# Editing a minibinder against the bacterial toxin RatA

The target is the bacterial ribosome association toxin RatA. The site is a patch of beta strands with an adjoining loop and helix, which a 68-residue minibinder meets through its first two helices.

Target sequence: MPQITRSALVPFSAKQMFDLVNDVESYPAFLPGCAGSKIIESSDQHMMAAVDVAKAGIKKTFVTRNQLTSFQNIEMQLVEGPFQKLVGGWKFIELDAEACKVELNLDFEFTNAIVEMAFGKVFKELTNNMVSAFTQRAKEIYGF

Starting binder sequence: DMTEGDRATIILIEYAQDARANGRKLSSEEMQIIAIVLGKLFAEGEASPELLIEAARYYLELVKAAEQ

The two are predicted to dock like this:
């Protein structure tokens, strides 16, 4: 069962990193492989979002329902997409007022071998690089 | 009892240990973040001295390794 586990220490608060990751509409501006994004529903505790992942002429949309624990967690469940299963999320662990550890953990299974062959590489590249991409974006937005 | 400073110090130790166990060298940026956070924890006295000294010694070992 495929699994993505990534973490980084960043010189930004847990709040800053949570807010950045939760700003789904900004994703196409800086995430390699993200061709589009849309918030379908949102509240203080929940978000439903669609993200388009594309590379080399292959494009797939996935929709997730996110449970939000402000400045601490974003728990994700798949609503629609090229997966049999996609679960996991983000943790933002405060180290001090201006630094945190960011963790991404995803468990996933593509619908079938054809989808995996067509989409698996671009999805793994996107998710393997997400933590570093958000770190670089934080430097651009919060100033470092 | 574990303070928030102890928790932060342990996270830094474990992060560096995990990188070493997987053969990944910490970047200069990562090492700078560790140094800044440890420095603040030392200055504020929010973590036990024993944990802070352990974290500092481990960090210095990583600095020495990076100089090769």
């Amino acid at each position: 069962m495929p699994q993505i586990t990534r973490s980084a220490l960043v010189p930004f608060s847990a709040k800053q990193m949570f807010d950045l990751v939760n700003d789904v509409e900004s994703y196409p501006a800086f995430l390699p492989g993200c061709a589009g994004s849309k918030i379908i529903e949102s509240s203080d505790q929940h978000m439903m979002a669609a993200v388009d992942v594309a590379k080399a002429g292959i494009k797939k949309t996935f929709v997730t329902r996110n449970q939000l624990t402000s400045f601490q967690n974003i728990e994700m469940q798949l609503v629609e997409g090229p997966f049999q299963k996609l679960v996991g999320g983000w943790k933002f662990i405060e180290l001090d007022a201006e630094a945190c550890k960011v963790e991404l953990n995803l468990d996933f299974e593509f619908t079938n071998a054809i989808v995996e062959m067509a989409f698996g590489k671009v999805f793994k590249e996107l998710t393997n690089n997400m933590v570093s991409a958000f770190t670089q974006r934080a430097k651009e937005i919060y100033g470092f | 009892d574990m303070t928030e400073g102890d928790r932060a110090t342990i996270i830094l130790i474990e992060y560096a240990q995990d990188a070493r166990a997987n053969g990944r060298k910490l970047s200069s940026e990562e090492m700078q973040i560790i140094a800044i956070v440890l420095g603040k924890l030392f200055a504020e006295g929010e973590a036990s001295p024993e944990l802070l000294i352990e974290a500092a010694r481990y960090y210095l070992e990583l600095v020495k390794a990076a100089e090769q």

In the starting model, helix 1 rests A8 and I11 on target L95, with L12 and Y15 against target L9. Helix 2 adds I33 and I34 around the same L9, while its E29 pairs with target K139 and its K40 with target D96 and E98. All structures and binding effects here are computed, and none has been tested experimentally. Each round edits the best design so far, called the parent sequence.

## Round 1: A8K

A8K is expected to enhance affinity greatly and is carried forward. Both alanine and lysine at this helix 1 position lie against target L95, but lysine plausibly covers more of it and brings a positive charge toward an acidic stretch. Elsewhere, binder Y15, E29 and K40 gain packing against target S7, P11 and D96, respectively.

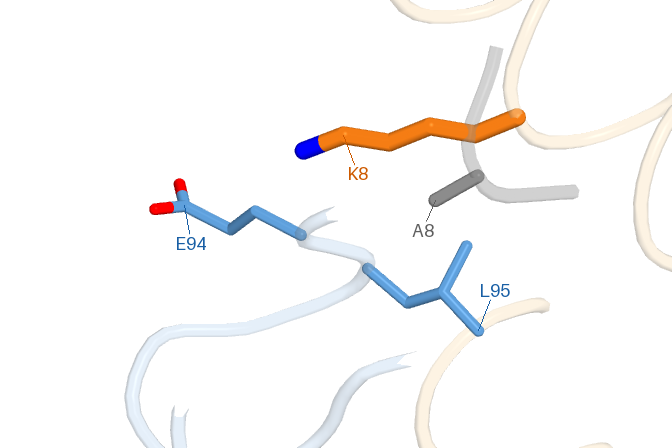
A8K near target E94 and L95, with the old side chain in gray, the new one in orange and target residues in blue. Here and below, any dashes link polar atoms that lie close in one sampled model; the text follows the consensus of the predictions, so the two can differ.

## Round 2: K8Y

K8Y ranks far worse than the parent sequence, so K8 stays. Lysine rests on target L95, whereas the tyrosine variant cannot be placed reliably on RatA. A rigid ring may not fit where a flexible chain does.

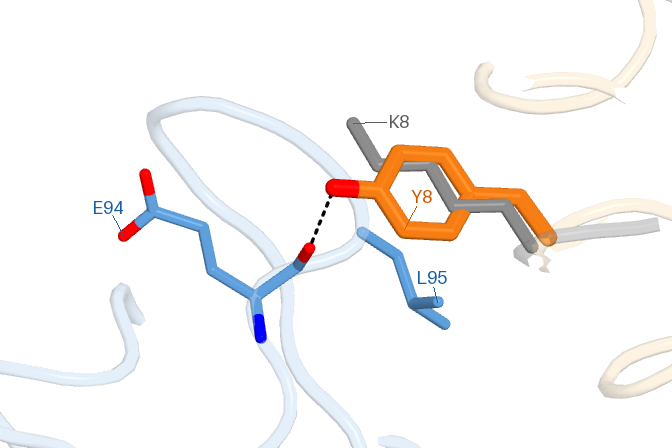
K8Y beside target E94 and L95.

## Round 3: E30D/G39R

The helix 2 pair E30D/G39R is predicted to be severely damaging and is dropped. Binder residue 30 only grazes target L9 in either form, and residue 39 has no stable partner before or after. Binder Y15 loses a hydrogen bond to the target L9 backbone, but the contacts do not show which edit is responsible.

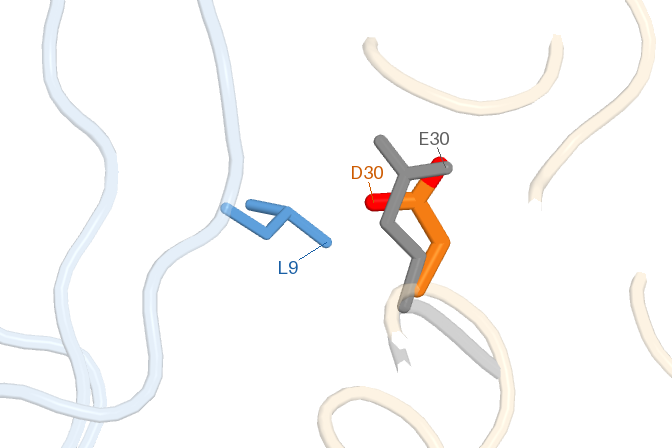
E30D next to target L9.

## Round 4: K40H

K40H is predicted to be tolerated, ranking about level with the parent sequence, which keeps K40. Histidine replaces the salt bridge to target D96 with a hydrogen bond and preserves the packing there. A polar partner for this aspartate may be enough, even without a full charge.

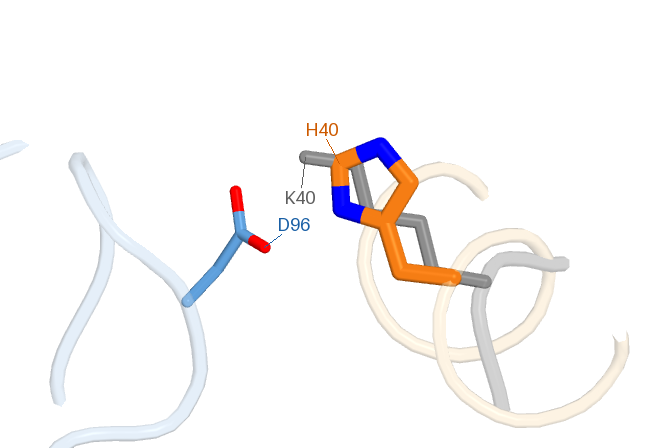
K40H and target D96.

## Round 5: Y15F

Y15F ranks better and joins the parent sequence. Either ring on helix 1 contacts target S7, A8, L9 and K101. Removing the hydroxyl costs a hydrogen bond to the target L9 backbone, but binder E30 now bonds to that backbone and packs against the residue. The ring appears to be the useful part of position 15.

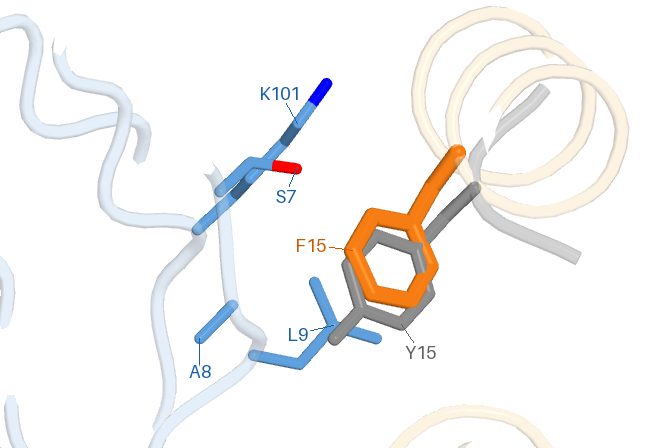
Y15F among target S7, A8, L9 and K101.

## Round 6: F15Y/V37M

F15Y/V37M is expected to reduce affinity sharply and is not kept. Tyrosine restores its hydrogen bond to the target L9 backbone, while methionine on helix 2 extends valine's contact with target L95 to D96. Undoing round 5 probably costs something, and a longer nonpolar chain beside aspartate may add to it, though V37M is not isolated.

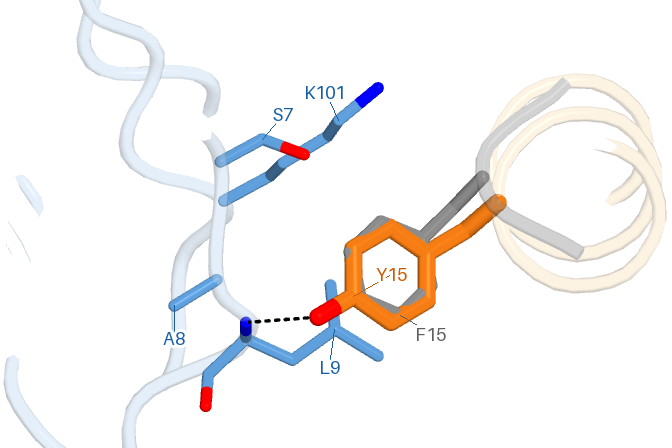
F15Y with target S7, A8, L9 and K101.

## Round 7: F15Y/I33W

F15Y/I33W ranks far worse, leaving the parent sequence unchanged. Binder F15 and I33 normally share target L9, with I33 also touching target V10 and P11, but this variant yields no dependable binding mode. Earlier designs dock with Y15, so the bulk of tryptophan is a plausible but unproven cause.

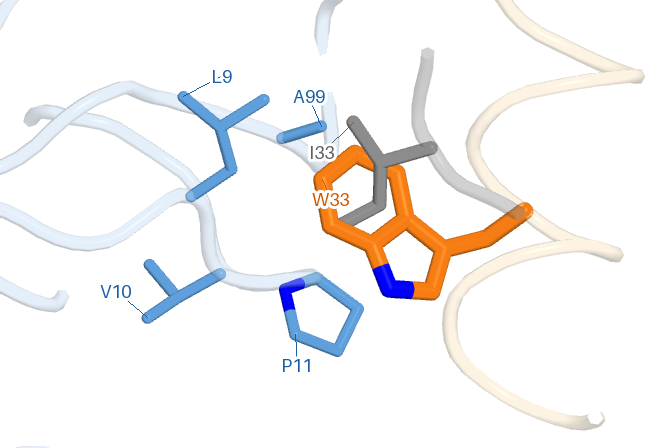
I33W near target L9, V10, P11 and A99.

## Round 8: V37Y

V37Y is predicted to be highly damaging, and valine remains. Tyrosine gives up target L95 to lie against target D96 and A99, hydrogen bonding to the aspartate, while binder K40 loses its packing there. Binder R7 gains a hydrogen bond to the target E94 backbone and binder I11 reaches target K101. These additions apparently cannot replace a compact hydrophobic fit.

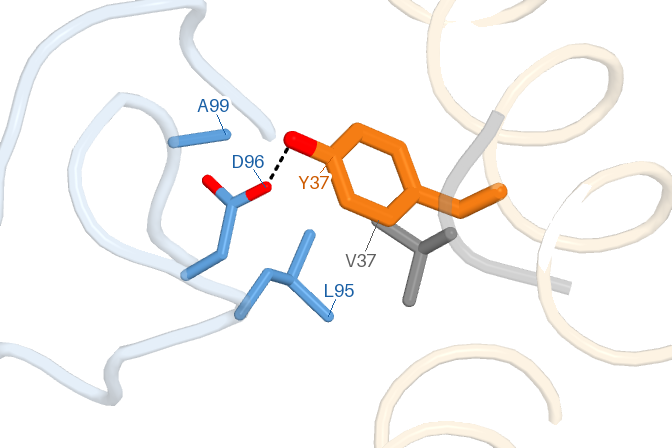
V37Y beside target L95, D96 and A99.

## Round 9: K8A

The reversion K8A ranks worse and is set aside. In the current parent sequence, K8 both packs against target L95 and hydrogen bonds to its backbone, whereas alanine scarcely reaches it. Binder K40 also loses packing with target D96. New contacts from binder I11 to target K101 and binder E30 to target A8 seem insufficient to compensate.

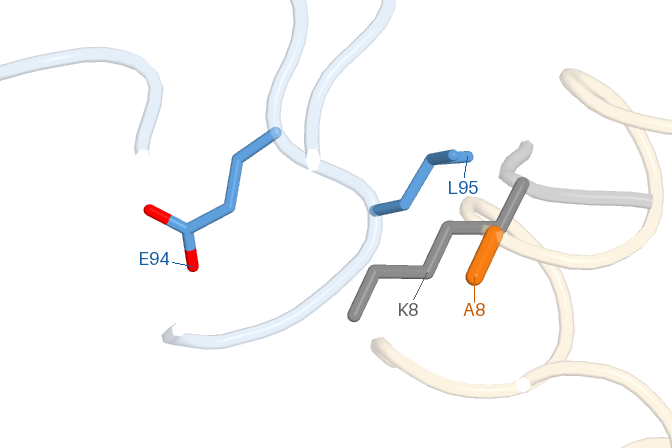
K8A near target E94 and L95.

## Round 10: F15Q

F15Q is expected to reduce affinity substantially, so F15 is retained. Glutamine hydrogen bonds to target S7 and still touches target L9, but lacks the ring's packing with target S7, A8 and K101. Although binder I11 picks up that lysine, the patch appears to prefer a broad aromatic surface to a polar amide.

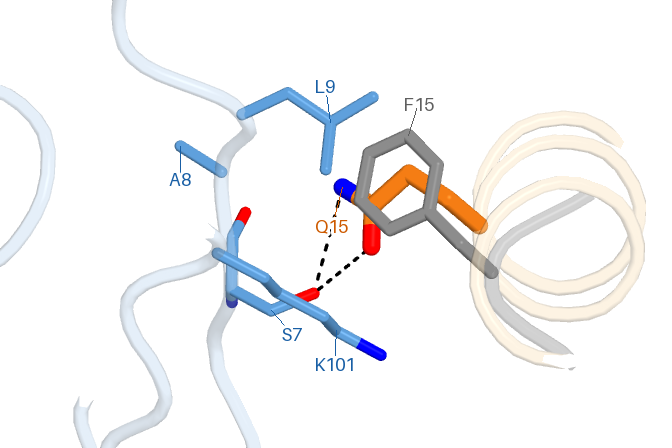
F15Q among target S7, A8, L9 and K101.

## Round 11: R7Y/R24L

R7Y/R24L ranks far worse and is discarded. Beforehand, R7 on helix 1 has no consistent target partner, and R24 in a binder loop sits near the like-charged target R6. Removing that repulsion might seem helpful, yet the variant gives no trustworthy complex. The old contacts do not explain the loss.

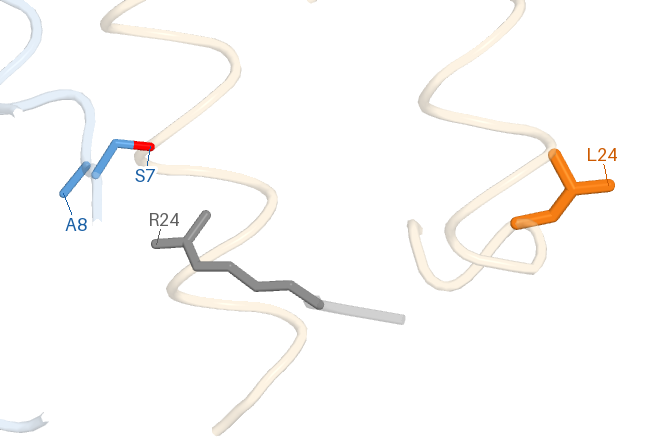
R24L near target S7 and A8, with the variant laid onto the earlier design's pose.

## Round 12: I33Y

I33Y is predicted to be strongly damaging, and isoleucine stays. The parent side chain fits against target L9, V10 and P11, while the tyrosine variant has no reliable placement. Together with round 7, this single edit suggests that this part of helix 2 has too little room for a large aromatic ring.

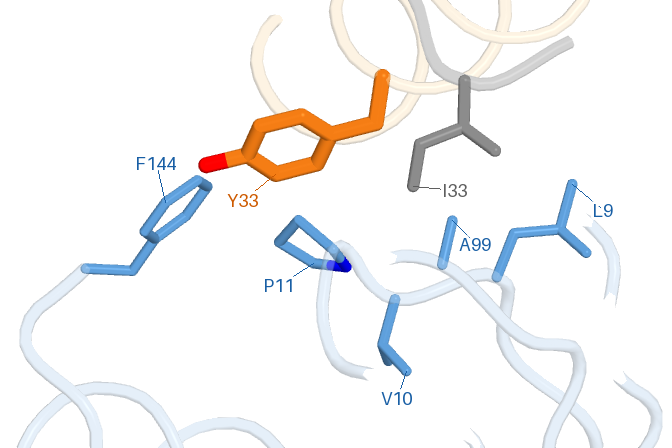
I33Y with target L9, V10, P11, A99 and F144.

## Round 13: I11Y/D18L

I11Y/D18L, both on helix 1, ranks far worse and is not carried forward. In the parent sequence, I11 contacts target I93 and L95, while D18 makes no lasting contact. The variant's position on RatA is uncertain. Crowding by tyrosine is one possible reason, but the effect of replacing a charge with leucine cannot be separated from it.

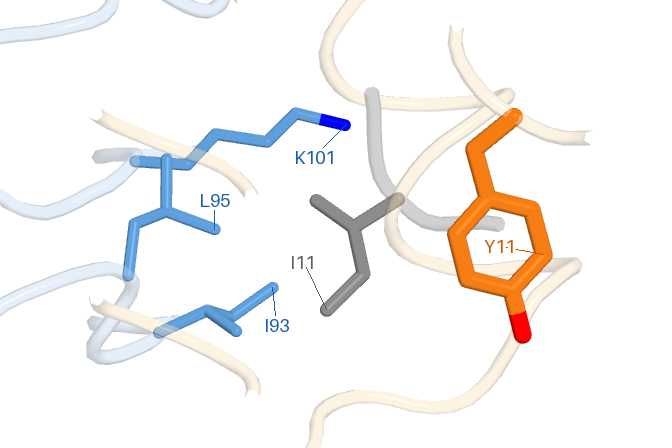
I11Y near target I93, L95 and K101, with the variant superimposed on the earlier design's pose.

## Round 14: K8E

K8E is expected to reduce affinity greatly, so lysine is kept. Glutamate still leans on target L95 but loses the hydrogen bond to its backbone, and binder K40 no longer packs against target D96. Length alone seems insufficient, and a negative charge probably suits the neighboring target E94 and D96 poorly.

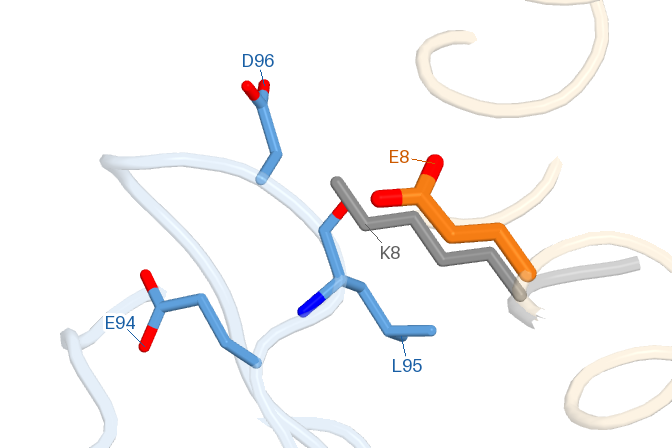
K8E beside target E94, L95 and D96.

## Round 15: V37L

V37L ranks worse, and the parent sequence stands. Leucine keeps the contact with target L95 and extends to target D96, while binder E30 gains a contact with target A8. As with methionine and tyrosine here, the larger side chain reaches the aspartate, possibly crowding it or shielding it from water.

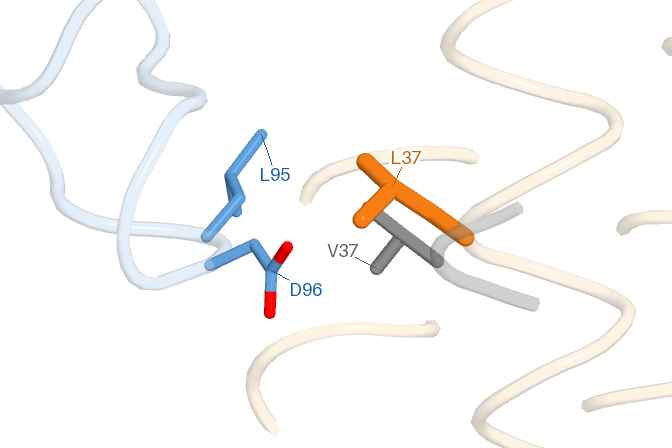
V37L next to target L95 and D96.

## Round 16: R7K/E29I

R7K/E29I is predicted to be advantageous, and both edits enter the parent sequence. Binder residue 7 has no stable target contact as either arginine or lysine. On helix 2, residue 29 trades a salt bridge with target K139 for packing against target P11 and F144. That nonpolar contact is a plausible source of the gain, although neither edit is tested alone.

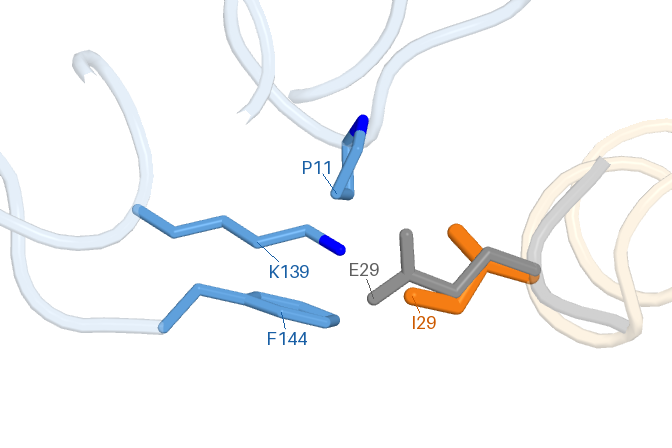
E29I with target P11, K139 and F144.

## Round 17: R24Y

R24Y ranks far worse and is dropped. The binder's loop arginine only brushes target S7 and A8, yet the tyrosine variant cannot be docked with confidence. Such light contacts do not account for the result, and an effect on the loop's shape is only a possibility.

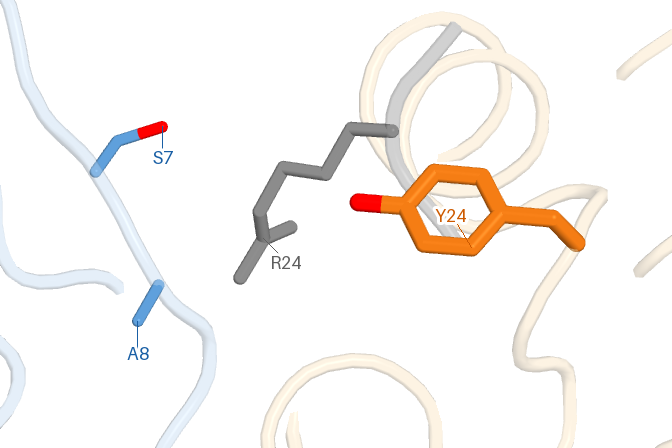
R24Y near target S7 and A8, with the variant overlaid on the earlier design's pose.

## Round 18: V37L

V37L, now alongside K7 and I29, is expected to reduce affinity and is not kept. Leucine again touches target D96 in addition to valine's partner, target L95. Binder I33 loses contact with target A99, while binder R24 gains a hydrogen bond to the target S7 backbone. The same outcome in two backgrounds supports a size limit at position 37.

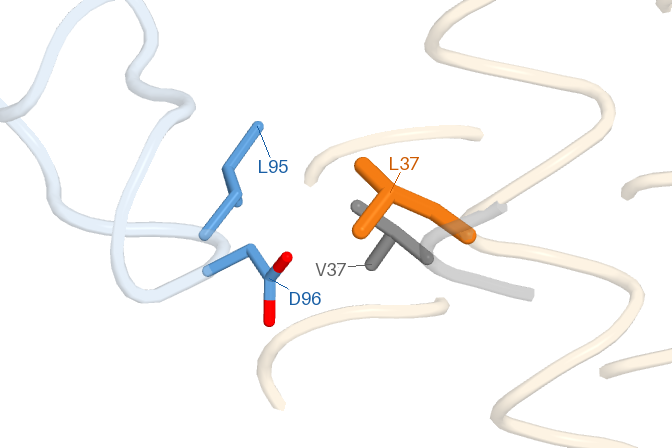
V37L beside target L95 and D96.

## The final design and what the predictions favor

The best design is the round 16 variant, carrying R7K/A8K/Y15F/E29I. It ranks far better than the start, and its interface is predicted with confidence.

Final binder sequence: DMTEGDKKTIILIEFAQDARANGRKLSSIEMQIIAIVLGKLFAEGEASPELLIEAARYYLELVKAAEQ

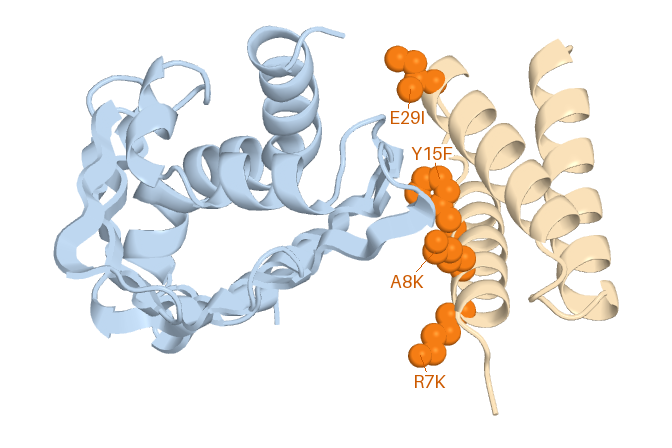
The whole final complex, with the target in pale blue, the binder in pale orange and side chains that differ from the start as orange spheres.

The predictions favor a binder that covers two target leucines, L9 and L95. Around target L9, they favor phenylalanine at binder position 15 and retain isoleucines at 33 and 34, with binder E30 hydrogen bonding to the target backbone. Isoleucine at 29 extends this nonpolar surface to target P11 and F144, although its support comes from a paired edit.

Around target L95, the favored binder has lysine at 8 for packing and a backbone hydrogen bond, isoleucine at 11 and a compact valine at 37. Binder position 40 supplies a polar partner for target D96, with lysine and histidine ranking alike.

The predictions argue against large aromatics at binder positions 8, 33 and 37, glutamate or alanine at 8, glutamine at 15, and even leucine at 37. Binder R24 is best retained despite its sparse contacts. At this site, an added hydrogen bond is not expected to make up for lost hydrophobic fit.